# Side-chain changes in a minibinder against a glutaredoxin family protein

The target was a glutaredoxin family protein from Micrococcales, or possibly one domain of it.

Target sequence: MIDVVMYQRPGCHLCDDARGVLTAVVAEARAAGTAVTVREVDIDQDAALRDRYGELVPVIAVEGDPVCQWWADADRLRRAIDRVAGR

Starting minibinder, 88 residues: RSEYDYYREENEGKVEKAKEMIKDLYKFFKENMDYDDAREREVFKVLKVLERRVNEIEREGEYYRIDAILRALEYIRAYAEEIERRRQ

This is the structural model for those sequences.
């Protein structure tokens, strides 16, 4: 099970854009048989997360490794997921 | 000349490219941004963060970070072109 986390905040337009890209890439991976979990973390609920990610959101991490910040790139996300899956 | 010196010189050129792009984008946004548009404000805030990061990279010698900066600048430049098309 590949863990994908999107660090984001409410009201963020770039976060909305990135969510769309992430959703599409994950759907593609699941259709290809890859087991992926996706969760979002609201960084404003945790002072440490605000300090770490506040200027960087949205940040998408695959198995804890940041892959994209500010803008999601479908090819970068796909390659990161494939790499962890052994593809 | 060592492999390290060559690598450093190449990445210093990328830092200068990033600085030029930032200067051009600042001029564009100062002249063209709709300050009532939340998305345009979000993108401009990213440009300000990128400028700070470039200065940090140069000061701290963390040149390996520069490619990610250039990628982000390309997204902002594409966005600026979209604004220009819509408003011109």
């Amino acid at each position: 099970m590949i863990d994908v986390v999107m660090y984001q905040r409410p009201g963020c337009h770039l976060c909305d854009d990135a969510r769309g890209v992430l959703t599409a890439v994950v759907a593609e991976a699941r259709a290809a048989g890859t087991a992926v979990t996706v969760r979002e973390v609201d960084i404003d609920q945790d002072a440490a997360l605000r300090d770490r990610y506040g200027e960087l959101v949205p940040v998408i991490a695959v198995e804890g490794d940041p892959v994209c910040q500010w803008w999601a790139d479908a090819d970068r996300l796909r390659r990161a997921i494939d790499r962890v899956a052994g593809r | 000349r060592s492999e390290y010196d060559y690598y450093r010189e190449e990445n210093e050129g990328k830092v200068e490219k990033a600085k030029e792009m930032i200067k051009d984008l600042y001029k564009f946004f100062k002249e063209n941004m709709d300050y009532d548009d939340a998305r345009e404000r979000e993108v401009f805030k990213v440009l300000k963060v990128l400028e700070r990061r470039v200065n940090e990279i140069e000061r701290e010698g963390e040149y390996y970070r520069i490619d990610a900066i250039l990628r982000a600048l390309e997204y902002i430049r594409a966005y600026a072109e979209e604004i220009e098309r819509r408003r011109q």

The site on the target included the loop tryptophans Trp70 and Trp71, a patch formed by Cys12, His13, Leu14 and Asp17, and the charged residues Glu55, Asp73 and Arg76. The binder faced it with helices 2 and 3. All structures and outcomes here were computed, with no experimental measurements behind them.

Each trial made one change to the template, meaning the best design up to that point.

## Trial 1: A68M

Binder Ala68, in helix 3, had no stable contact with the target. With A68M, predicted binding went up relative to the starting design, and the variant became the template. Met68 had no stable contact in this model either, so the contacts did not explain the gain.

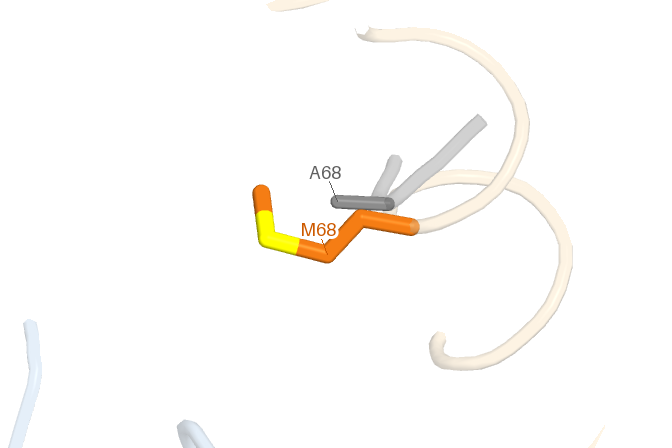
A68M, with the old side chain gray and the new one orange; target residues, blue in other close-ups, are too distant to appear. Each close-up shows one of several predicted models, with close polar atoms joined by dashes; only those that persist from model to model count as bonds in the text.

## Trial 2: V43A

In the template, Val43 of helix 2 rested against target Trp71. The effect of V43A on predicted binding was a large reduction. Ala43 still touched Trp71, and binder Glu42 gained contact with target Leu14, but the smaller side chain probably covered the tryptophan less fully.

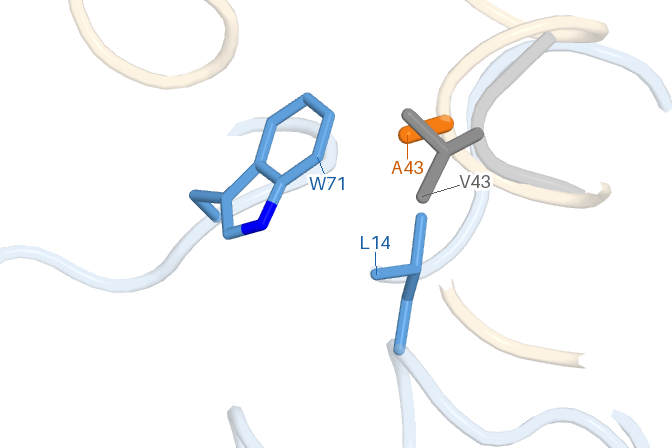
V43A with target Leu14 and Trp71.

## Trial 3: R39Q

Binder Arg39, in helix 2, lay against target His13 and formed a salt bridge with target Asp17. Of the template and the R39Q variant, the better predicted binder was the template, by far. The variant could not be placed reliably on the target. Glutamine is shorter and uncharged, so losing the salt bridge was a likely cause.

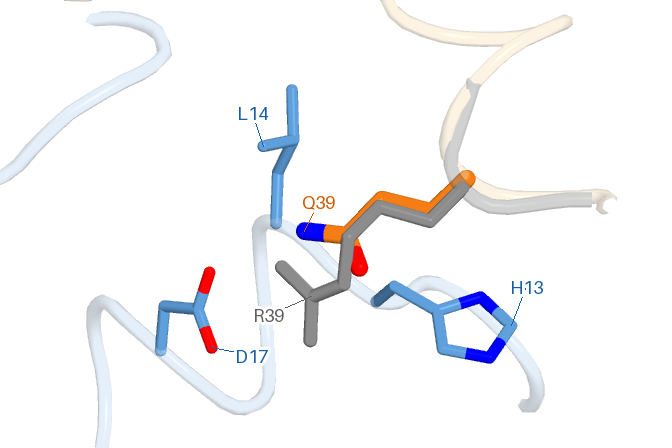
R39Q, overlaid on the template's pose, with target His13, Leu14 and Asp17.

## Trial 4: E42K

Binder Glu42, in helix 2, touched target Cys12 and His13, hydrogen bonding to the His13 side chain and the backbone of His13 and Leu14. The E42K variant was predicted to bind far less tightly than the template. Its position on the target was uncertain. Backbone NH groups suit a carboxylate, and lysine, being positive and unable to accept their hydrogen bonds, was presumably a poor match.

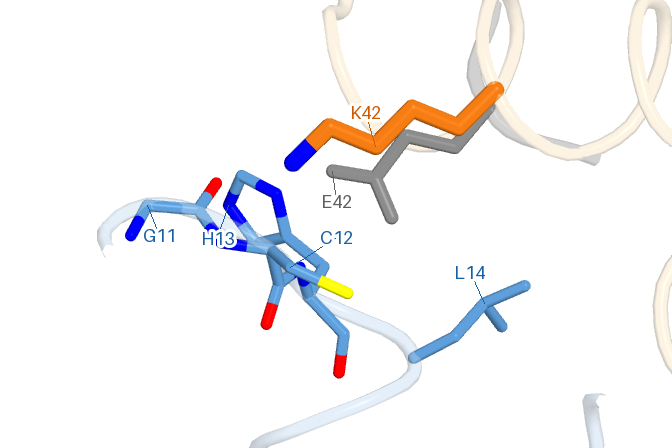
E42K, overlaid on the template's pose, with target Gly11, Cys12, His13 and Leu14.

## Trial 5: A72V

Ala72, in helix 3 of the template, sat against target Trp70. Under A72V, predicted affinity moved downward. Val72 touched both target tryptophans and binder Met68 reached Trp70, but binder Val46 lost contact with Trp71. The extra bulk may have disturbed the fit of neighboring side chains.

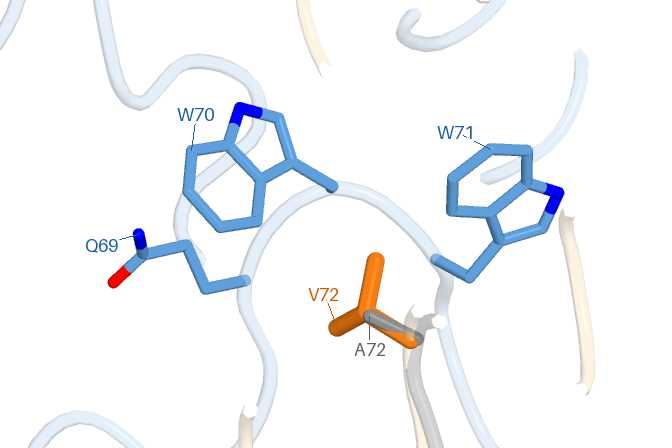
A72V with target Gln69, Trp70 and Trp71.

## Trial 6: E42S

This change put serine in place of binder Glu42, the hydrogen-bonding partner of target His13 and Leu14. The variant's modelled grip was far looser than the template's. No dependable bound arrangement emerged. Serine can form hydrogen bonds, but it probably lacked the reach and charge to replace glutamate.

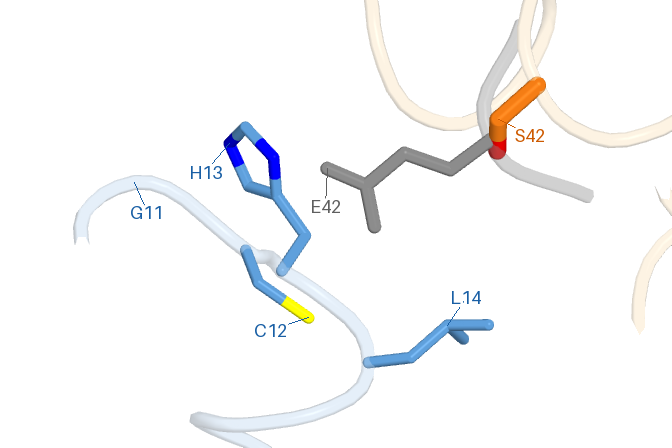
E42S, overlaid on the template's pose, with target Gly11, Cys12, His13 and Leu14.

## Trial 7: V46S

Binder Val46, in helix 2, contacted target Trp70 and Trp71. With V46S, predicted binding went sharply down from the template's level. The model left the binder's placement in doubt. A small, polar hydroxyl was probably a poor substitute for valine's nonpolar surface against the aromatic rings.

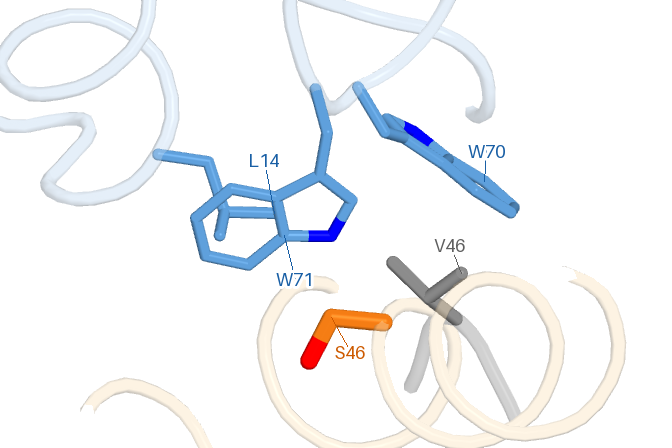
V46S with target Leu14, Trp70 and Trp71.

## Trial 8: R39W

Tryptophan replaced binder Arg39, which touched target His13 and paired with Asp17. The computed effect on binding, judged against the template, was a large reduction. Trp39 lay against target His13, Leu14 and Asp17, but the salt bridge was gone and binder Val43 lost contact with target Trp71. Together with R39Q, this suggested that the positive charge mattered and that bulk could not replace it.

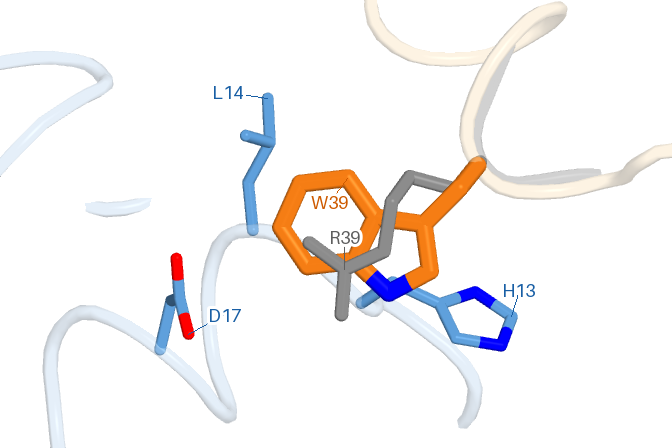
R39W with target His13, Leu14 and Asp17.

## Trial 9: I76K

Binder Ile76, in helix 3, leaned on target Trp71. Between the template and the I76K variant, the prediction strongly favored the template. The variant had no trustworthy docked position. Lysine may have been costly because it brought a charge into the nonpolar cluster around Trp71.

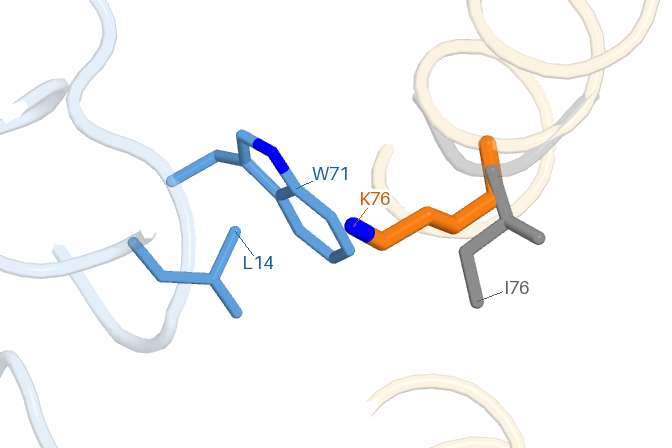
I76K, overlaid on the template's pose, with target Leu14 and Trp71.

## Trial 10: R71Y

Binder Arg71, in helix 3, lay against target Arg76 despite their like charges. The R71Y variant was expected to bind about as tightly as the template, which was retained. Tyr71 hydrogen bonded to the backbone of target Trp71 and touched Asp73 and Arg76. The contacts did not explain why these apparent advantages brought no gain.

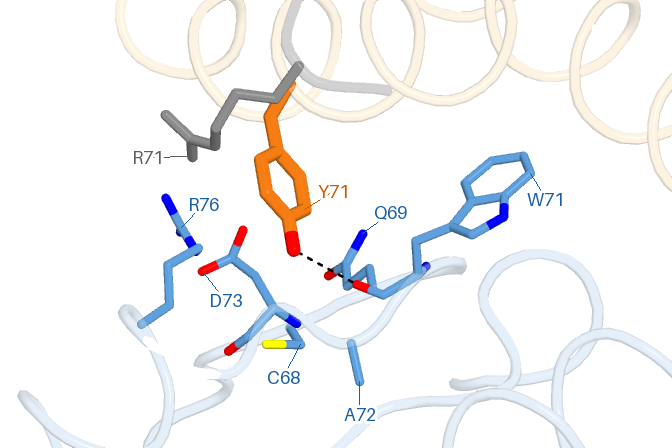
R71Y with nearby target residues, including Trp71, Asp73 and Arg76.

## Trial 11: R52Q

Binder Arg52, in helix 2, formed a salt bridge with target Glu55. Under R52Q, computed affinity fell below the template's. Gln52 made no lasting contact with the target, and binder Val43 lost contact with target Trp71. The missing charge pair was the simplest explanation.

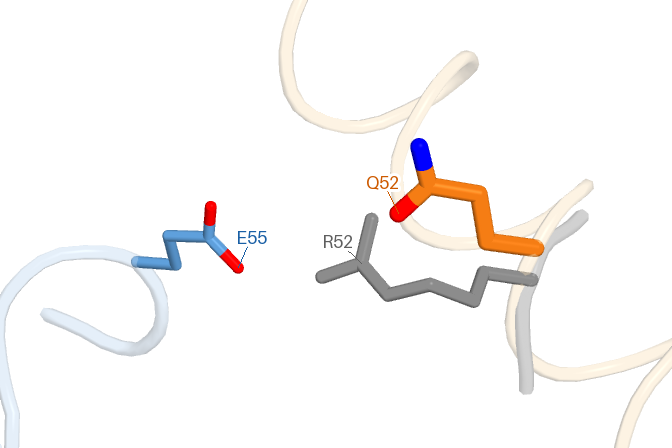
R52Q with target Glu55.

## Trial 12: R53Q

Binder Arg53, in helix 2, had paired with target Glu55 in the starting design, but in the template it only grazed target Leu56 and Gln69. The R53Q variant's predicted grip was tighter than before, and the change joined A68M in the template. Gln53 merely brushed target Leu56 and Trp70. Removing a charge with no steady partner may have helped, although no new interaction clearly accounted for the gain.

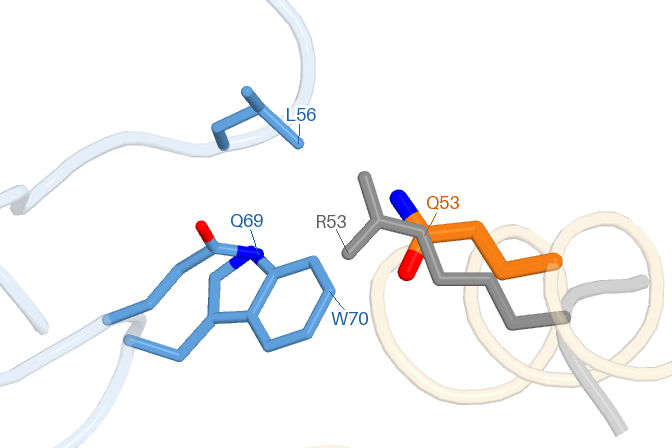
R53Q with target Leu56, Gln69 and Trp70.

## Trial 13: V46F

Phenylalanine replaced binder Val46, which rested on target Trp70 and Trp71. Predicted binding went far down against the new template. No reliable complex was obtained. The ring was probably too large for the space, which, alongside V46S, suggested a need for the right size as well as nonpolar character.

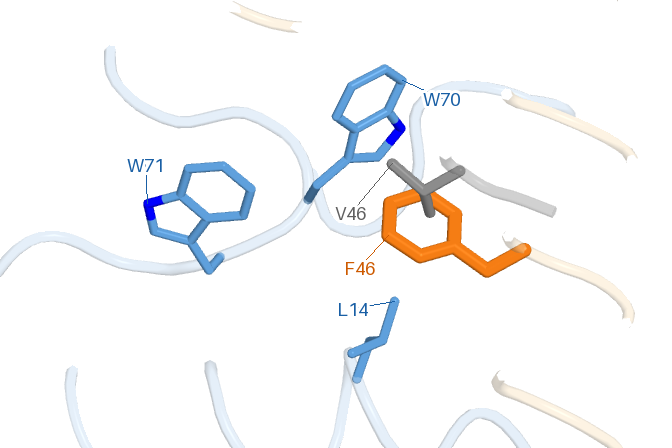
V46F with target Leu14, Trp70 and Trp71.

## Trial 14: R52M

This change exchanged binder Arg52, the partner of target Glu55, for methionine. Its effect on modelled binding, relative to the template, was a reduction. Met52 found no stable contact. Polar and nonpolar neutral replacements had now both fallen short, pointing to the salt bridge as arginine's likely contribution.

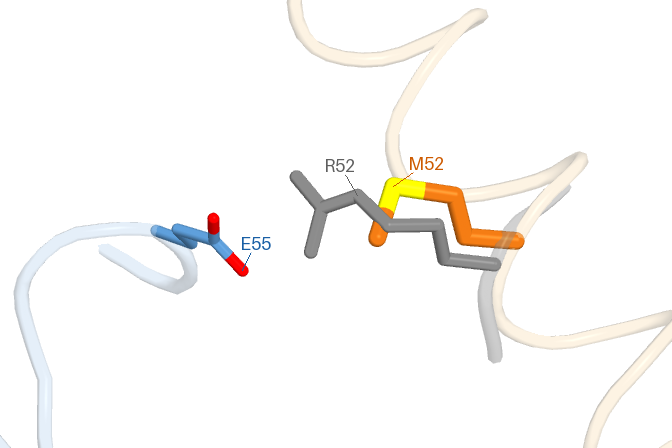
R52M with target Glu55.

## Trial 15: E42Q

Binder Glu42, beside target Cys12, His13 and Leu14, became its neutral counterpart, glutamine. Of the two designs, the template was by far the better predicted binder. Gln42 kept the backbone hydrogen bonds and touched Leu14, but lost the packing against Cys12 and His13 and the bond to the His13 side chain. With E42K and E42S, this implied that the site favored the carboxylate itself.

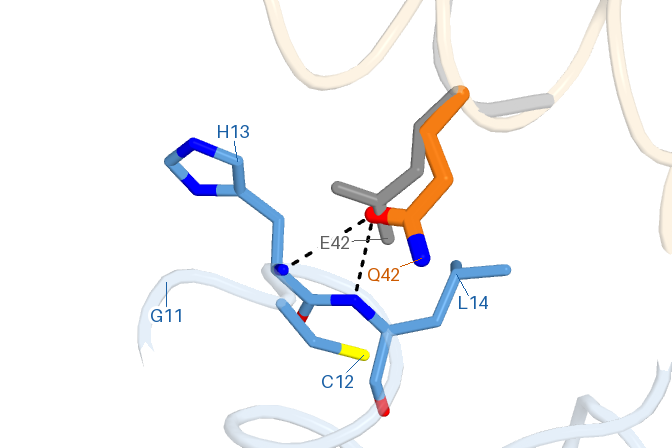
E42Q with target Gly11, Cys12, His13 and Leu14.

## Trial 16: A38S

Binder Ala38, in helix 2, made only glancing contact with target His13. The A38S variant was predicted to bind more tightly than the template, and the change was carried forward. Ser38 hydrogen bonded to His13, while binder Glu42 gave up its bond to that side chain and gained packing against target Leu14. The hydroxyl may have taken over the histidine, letting the glutamate settle better against the backbone.

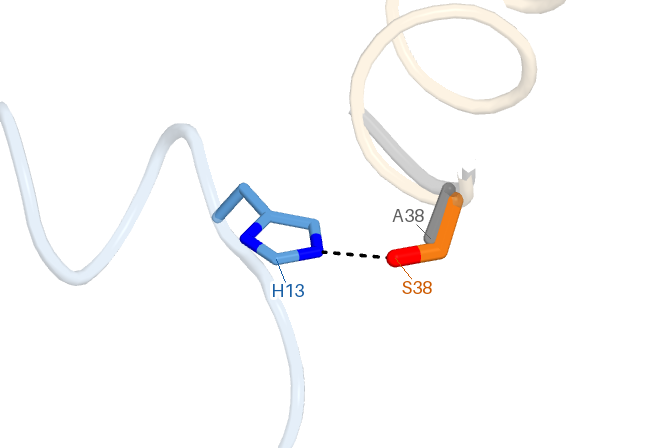
A38S with target His13.

## Trial 17: V46A

Binder Val46, still against target Trp70 and Trp71, was shortened to alanine. Predicted affinity moved steeply downward from the template's. Ala46 reached only Trp70, and binder Glu42 and Met68 lost their packing against target Leu14 and Trp70, respectively. A new salt bridge between binder Arg71 and target Asp73 did not compensate. Valine apparently filled a space that alanine and serine underfilled and phenylalanine crowded.

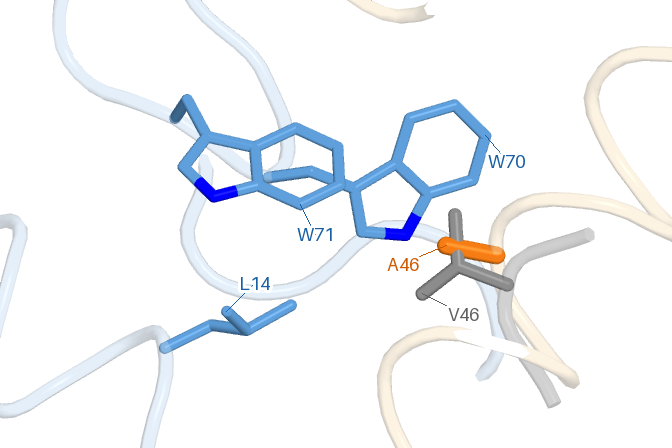
V46A with target Leu14, Trp70 and Trp71.

## Trial 18: E40Q

Binder Glu40, in helix 2, had no persistent contact with the target. The E40Q variant's computed grip was neither appreciably tighter nor looser than before, and the template was kept. Gln40 also lacked a partner on the target, so this charge probably mattered little to the interface.

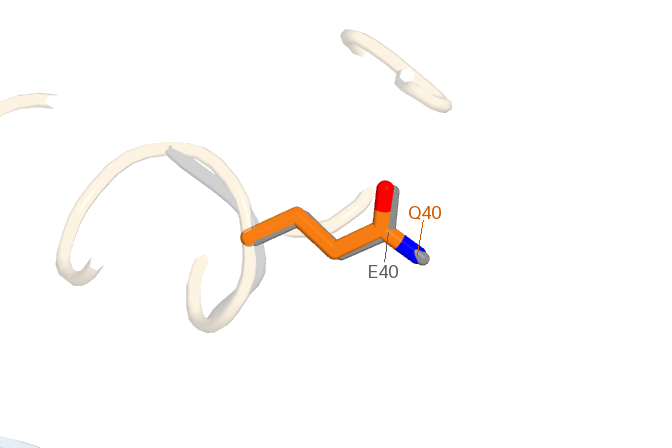
E40Q, with no target residue near enough to be drawn.

## Trial 19: R71L

Leucine replaced binder Arg71, which still lay against the positive Arg76 of the target. Predicted binding was essentially flat, and the template stood. Leu71 and binder Tyr75 made contact with target Asp73, while binder Met68 lost contact with target Trp70. Like R71Y, this suggested a tolerant position where the neighboring like charges cost little.

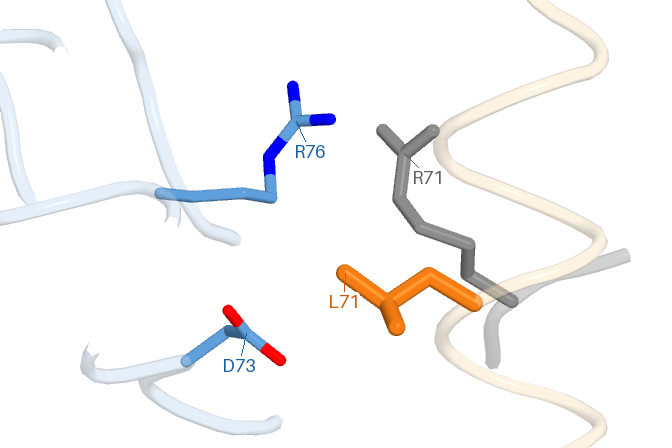
R71L with target Asp73 and Arg76.

## The final design

The best design was the template established in trial 16, carrying A38S, R53Q and A68M. It was predicted to bind far better than the starting design, and its interface was modelled with confidence. In this complex, binder Met68 lay against target Gln69 and Trp70, contacts it had lacked when first introduced.

Final sequence: RSEYDYYREENEGKVEKAKEMIKDLYKFFKENMDYDDSREREVFKVLKVLERQVNEIEREGEYYRIDMILRALEYIRAYAEEIERRRQ

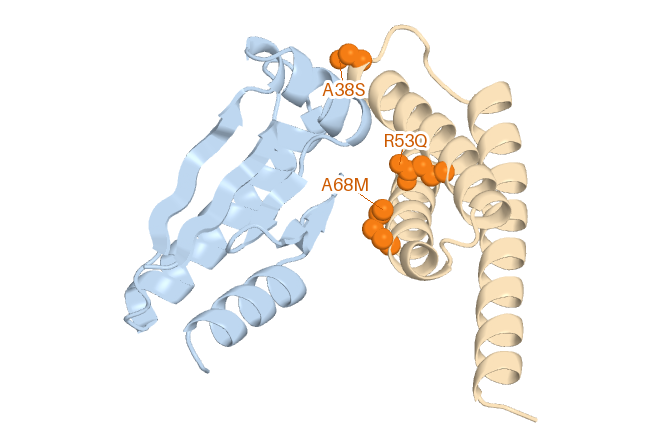
The final complex, with the target pale blue, the binder pale orange, and the side chains changed by A38S, R53Q and A68M as orange spheres.

## What this target wants from a binder

The predictions favored a closely fitted nonpolar surface over target Trp70 and Trp71. On the binder, this meant valine at 43 and 46, alanine at 72, isoleucine at 76 and methionine at 68. Binder Val49, Leu50 and Tyr75 also lined this surface but were not varied.

Around that core, the models favored specific polar partners on the binder: glutamate at 42 for the backbone of target His13 and Leu14, serine at 38 for the His13 side chain, and arginines at 39 and 52 for target Asp17 and Glu55. Glutamine was preferred to arginine at binder position 53, while positions 40 and 71 tolerated the changes tried.

The binder changes to avoid, by these predictions, were removing the charge at 39, 42 or 52, shrinking the side chain at 43 or 46, adding bulk at 46 or 72, and placing lysine at 76.